Target, archaeal elongation factor 1-beta: MGDVIVLIRVMPEDVGTDIEAIREEVKKRIPEGVRLRGLETKDIAFGLKAINVVVQMKDGAGGPDAVQQSFEKIPHVQSAEIMDMGLL

Starting minibinder, 87 residues: GLYGDEFVRRILERARAASRSGRPVEVVAVLVARNPEELLEILRAYKRIKDEIRRRGWSNVILVMEIYNEEGEAITRMAFRSPRANQ

The target site spans strand residues R9, M11, P12, I44, A45, L48, Q78, S79 and E81, loop residues E13 to G16, F46 and V77, and helix residue E72. It mixes hydrophobic and acidic surfaces, which the binder meets with its second helix and third strand. All structures and effects described here come from computational prediction, not from measurement.

The first variant changes L to N at position 43 and Y to N at position 46, and is predicted to bind worse than the starting design. Binder L43 originally rests against target M11, while binder Y46 hydrogen-bonds to target E81. The variant has no reliable placement, possibly because small, polar asparagines cover this surface poorly.

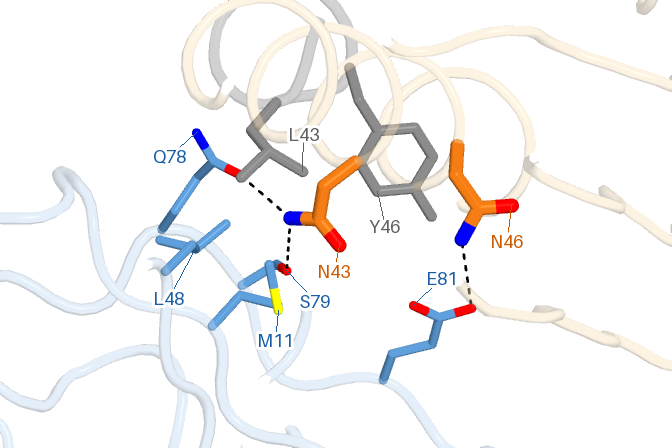
L to N at 43 and Y to N at 46 near target M11, Q78 and E81, with old side chains gray, new ones orange and target residues blue. In every panel, a dashed line is a polar contact in that particular model; the text counts only contacts that most of the models share.

Changing P to T at position 36, K to Y at 50 and R to Y at 54 is predicted to weaken binding. In the starting helix, P36 contacts target F46, K50 forms salt bridges with target E72 and E81, and R54 pairs with E72. Tyrosine cannot supply those charges, a plausible cost, although the new binding mode is uncertain.

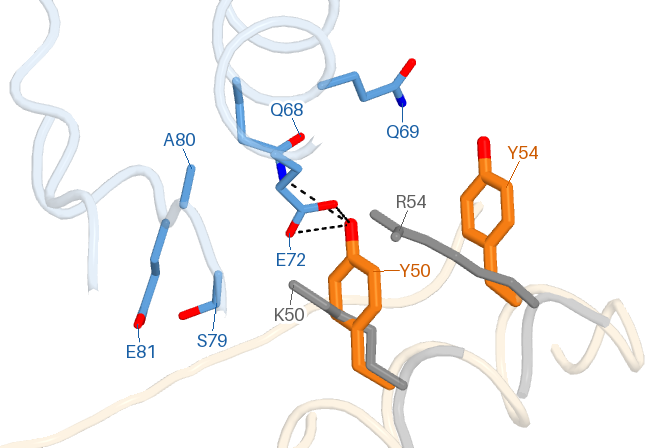
K to Y at 50 and R to Y at 54 near target E72 and E81.

With L to H at position 39, the modelled interface deteriorates sharply. This helix leucine lies against target A45, F46 and L48. No dependable pose emerges with histidine, whose polar ring probably suits that hydrophobic patch badly.

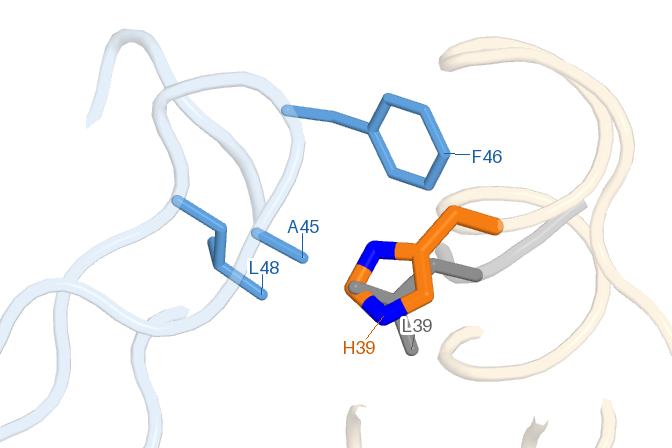
L to H at 39 beside target A45, F46 and L48.

L to R at position 40, together with Y to F at position 46, is predicted to strengthen binding greatly, and both are carried forward. The binder shifts on the target. Where L40 lay against target D14 and L48, R40 only grazes D14 and V15, though its charge may suit this acidic loop. Lacking a hydroxyl, binder F46 gives up the hydrogen bond to target E81 and settles against target Q78. Binder L43 moves from target M11 to D14 and L48 and gains a backbone hydrogen bond to Q78, while K50 loses its salt bridge to target E72. Neither substitution can be credited alone.

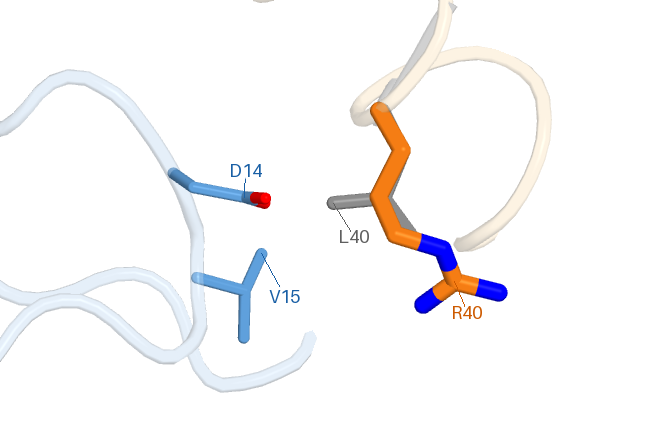
L to R at 40 near target D14 and V15, with the old binder laid onto the new pose.

For L to F at position 39, the predicted effect relative to this new best design is negative. Phenylalanine touches target F46 and L48 as leucine does, but binder I75, T76 and M78 lose contacts with target A45, M11 and S79, respectively. The larger ring may hold the binder's strand away from the surface.

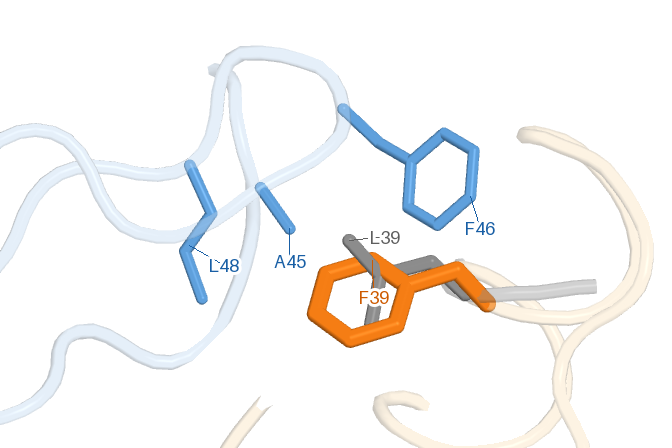
L to F at 39 beside target A45, F46 and L48.

Combining L to F at position 39 with K to A at position 47 is predicted to weaken binding greatly. Binder F39 again meets target F46 and L48, and strand contacts are again lost. Binder K47 had reached target E13, whereas A47 merely brushes target Q78. The larger loss than with F39 alone suggests that the long, positive lysine is useful beside the acidic loop.

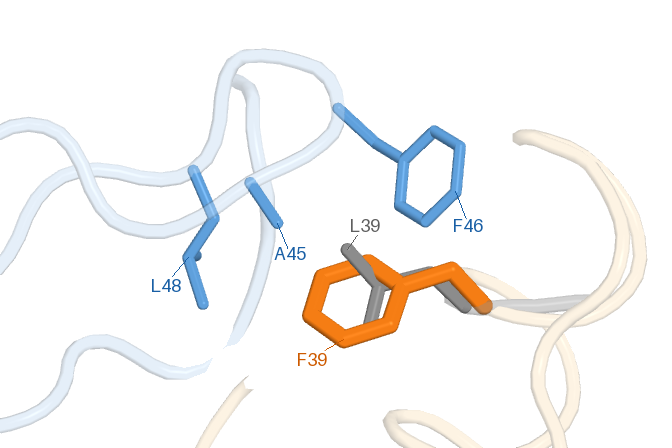
L to F at 39, from the paired variant, beside target A45, F46 and L48.

A variant with K to A at position 50 and M to P at position 78 is predicted to bind much worse. In the best design so far, K50 hydrogen-bonds to target Q78 and the V77 backbone, and binder M78 lies across target M11, Q78 and S79. The new pose is unreliable, but alanine cannot make those side-chain bonds and proline tends to disrupt strands.

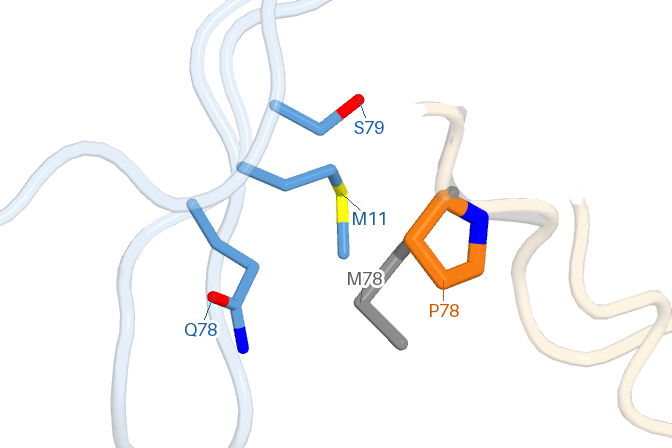
M to P at 78 near target M11, Q78 and S79, with the variant laid onto the earlier pose.

R to M at position 40 with R to F at position 81 has a strongly negative predicted effect. Binder R40 only skims target D14 and V15, and binder R81 skims target E72, so contacts explain little. Removing positive charge near acidic residues may account for the variant's lack of a settled pose.

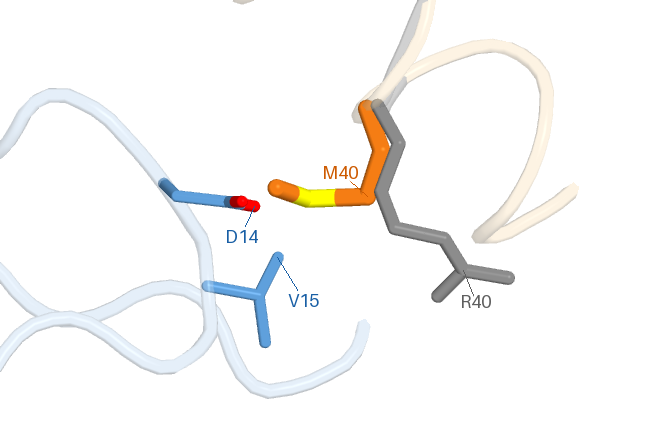
R to M at 40 near target D14 and V15, with the variant laid onto the earlier pose.

After N to D at position 35, F to L at 46 and A to P at 79, the modelled interface deteriorates severely and the placement becomes uncertain. Binder loop residue N35 had little contact with target F46, while the binder's own F46 leaned on target Q78. The backbone of binder A79 hydrogen-bonded to target S79. Proline has no amide hydrogen and may break that strand pairing, though its effect is not isolated.

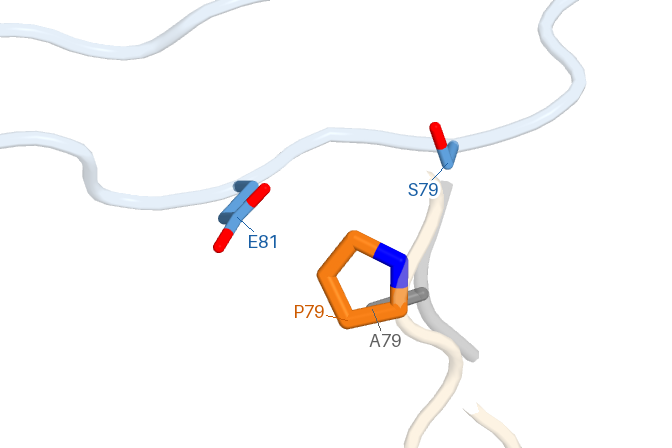
A to P at 79 near target S79 and E81.

I to L at position 75 is predicted to strengthen binding and joins the best design so far. Both side chains touch target A45, and binder R77 now also reaches target M83. Leucine's different branching may let the strand sit more comfortably while preserving the hydrophobic contact.

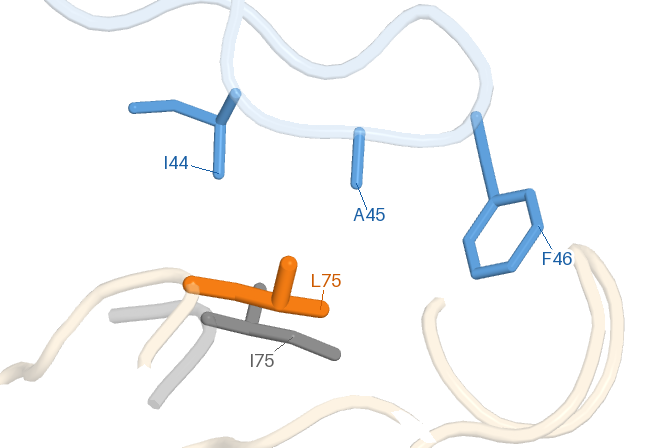
I to L at 75 beside target I44, A45 and F46.

The predicted effect of L to G at position 43 is large and negative. The backbone hydrogen bond to target Q78 survives, but the side-chain contacts with target D14 and L48 vanish. Binder K50, R77 and M78 also lose interactions, suggesting that the leucine supports the wider interface. Glycine may additionally destabilize the helix.

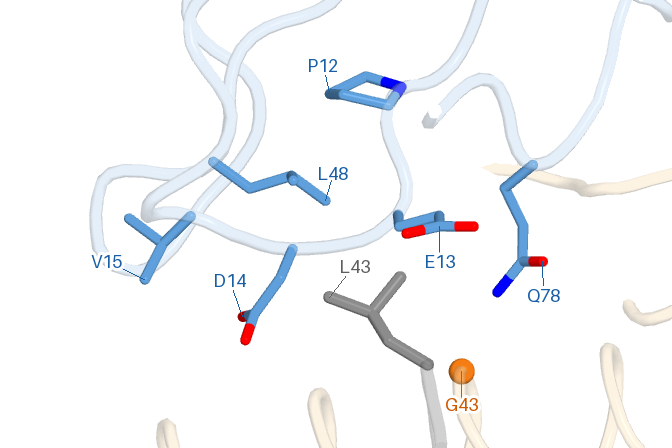
L to G at 43 among target P12 to V15, L48 and Q78.

With F to H at position 80 and R to P at position 84, the design is predicted to bind worse. Binder H80 hydrogen-bonds to target E72, which F80 scarcely reached, and loop position 84 makes no lasting contact either way. Binder R77 loses its contact with target M83. An added hydrogen bond thus does not guarantee a predicted gain.

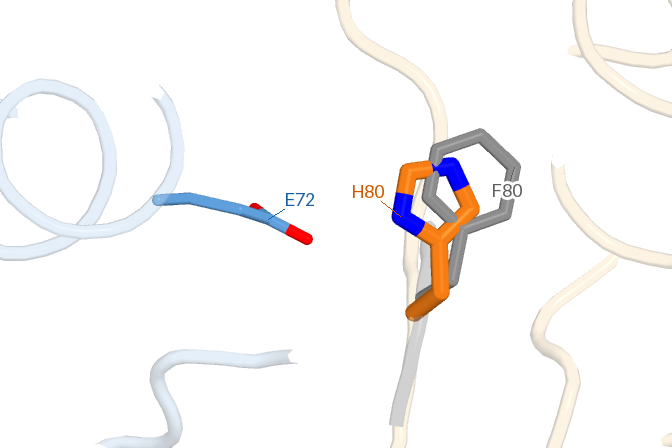
F to H at 80 beside target E72.

R to Q at position 40 plus L to K at position 43 is predicted to weaken binding substantially, leaving no trustworthy pose. Binder R40 had lightly touched target D14 and V15, and L43 had contacted D14 and L48. As with asparagine and glycine, lysine at 43 probably cannot replace leucine's compact hydrophobic bulk, though the lost arginine may contribute.

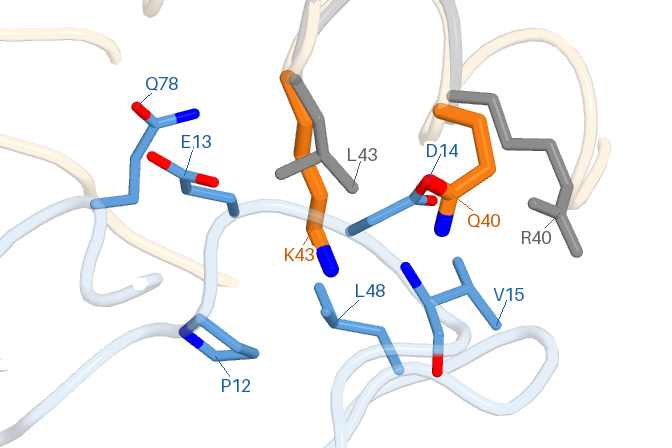
L to K at 43 and R to Q at 40 near target D14, L48 and Q78, with the variant laid onto the earlier pose.

Under N to I at position 35, K to T at 47 and L to Y at 75, the modelled interface deteriorates. Binder position 35 stays marginal to target F46, T47 trades lysine's contact with target E13 for a hydrogen bond to Q78, and Y75 touches target F46 as well as A45. The added contacts do not explain the decline, but losing K47 again may matter.

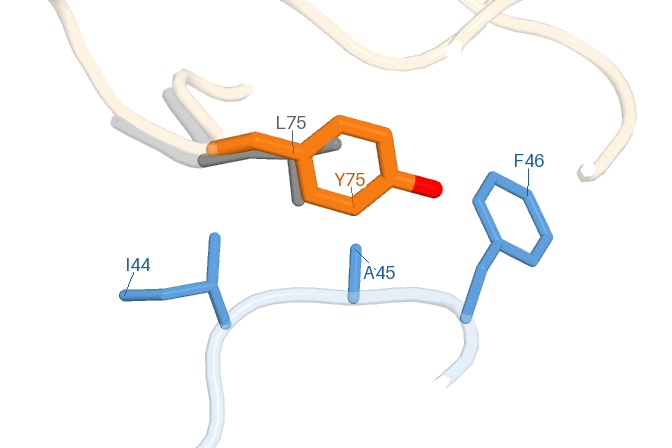
L to Y at 75 beside target I44, A45 and F46.

A to Y at position 33, R to K at 40 and A to E at 79 give a design predicted to bind far worse, with no well-defined placement. Binder A33, in the first strand, was at the fringe of target F46, and R40 at the fringe of D14 and V15. Binder A79 bonded to target S79 through its backbone and sat against E81, so glutamate there could cause charge repulsion.

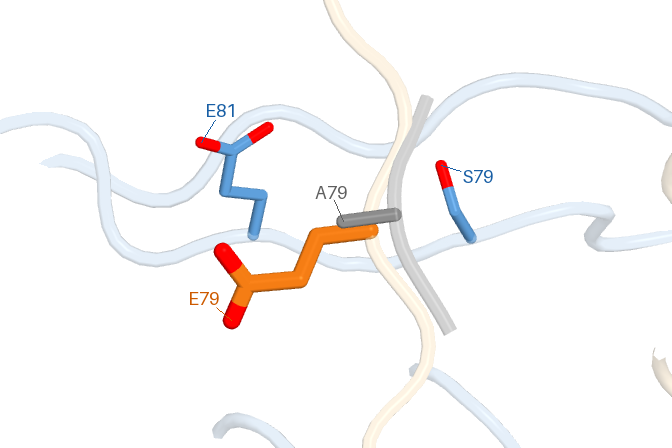
A to E at 79 near target S79 and E81.

With G to R at position 22, V to R at 30 and P to E at 36, the modelled interface improves, and all are retained. Binder positions 22 and 30 have no persistent target contact before or after. Binder E36 lies against target V15, whereas P36 met target F46, and L43 exchanges target L48 for E13. The helix may sit better along the loop, but the contacts do not identify which substitution helps.

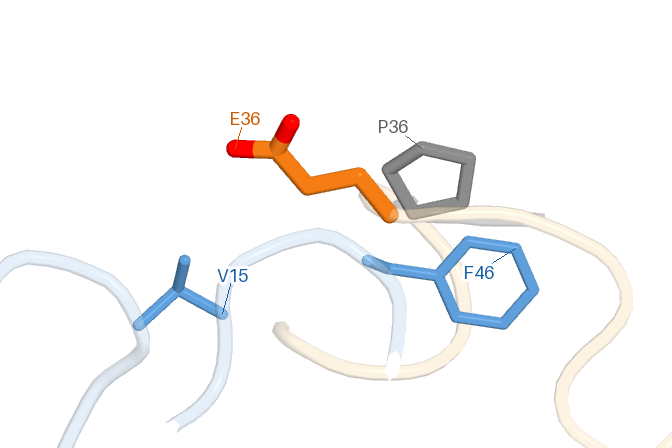
P to E at 36 near target V15 and F46.

Changing R to V at position 77 and M to E at position 78 has a strongly negative predicted effect. Binder V77 loses arginine's salt bridge to target E81. Binder E78 pairs with target R9 but abandons methionine's contacts with M11, Q78 and S79. The pose shifts, and binder R40 trades a salt bridge with target D14 for hydrogen bonds to the P12 and E13 backbone. These new polar contacts apparently do not compensate.

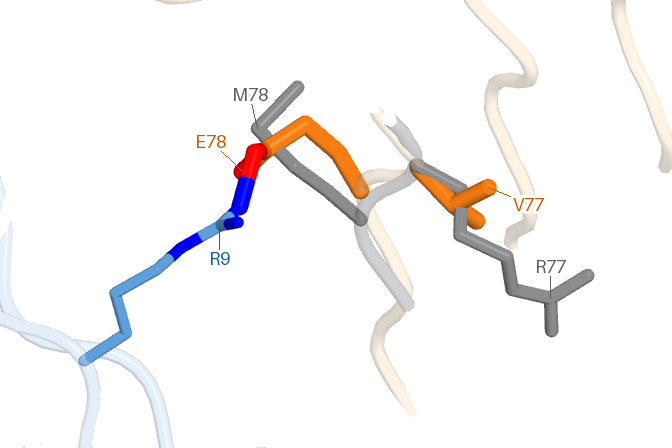
M to E at 78 and R to V at 77 with target R9, the old binder laid onto the new pose.

The best design overall carries R22, R30, E36, R40, F46 and L75. It is predicted to bind much better than the starting design, and its interface is modelled with confidence.

Final sequence: GLYGDEFVRRILERARAASRSRRPVEVVARLVARNEEELREILRAFKRIKDEIRRRGWSNVILVMEIYNEEGEALTRMAFRSPRANQ

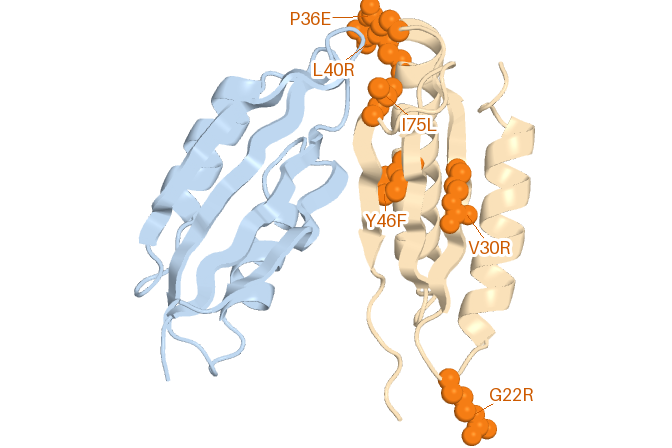
The final complex, with the target pale blue, the binder pale orange and side chains that differ from the start as orange spheres.

The predictions favor a binder helix with leucine at 39, against target F46 and L48, and leucine at 43, against the E13 and D14 loop. These positions have the clearest evidence: histidine or phenylalanine at 39 and glycine at 43 are each unfavorable alone. Mostly from combined substitutions, the predictions also favor R40 and K47 toward target D14 and E13, F46 and K50 toward target Q78, and E36 beside target V15.

On the binder strand, they favor L75 against target A45, R77 paired with target E81, M78 over target M11, and a small A79 whose backbone bonds to target S79. Binder T76, never varied, hydrogen-bonds to target R9. The modelled results argue against proline in this strand, negative charge facing target E81, removal of positive charge near the acidic residues, and trading hydrophobic contacts for isolated polar bonds.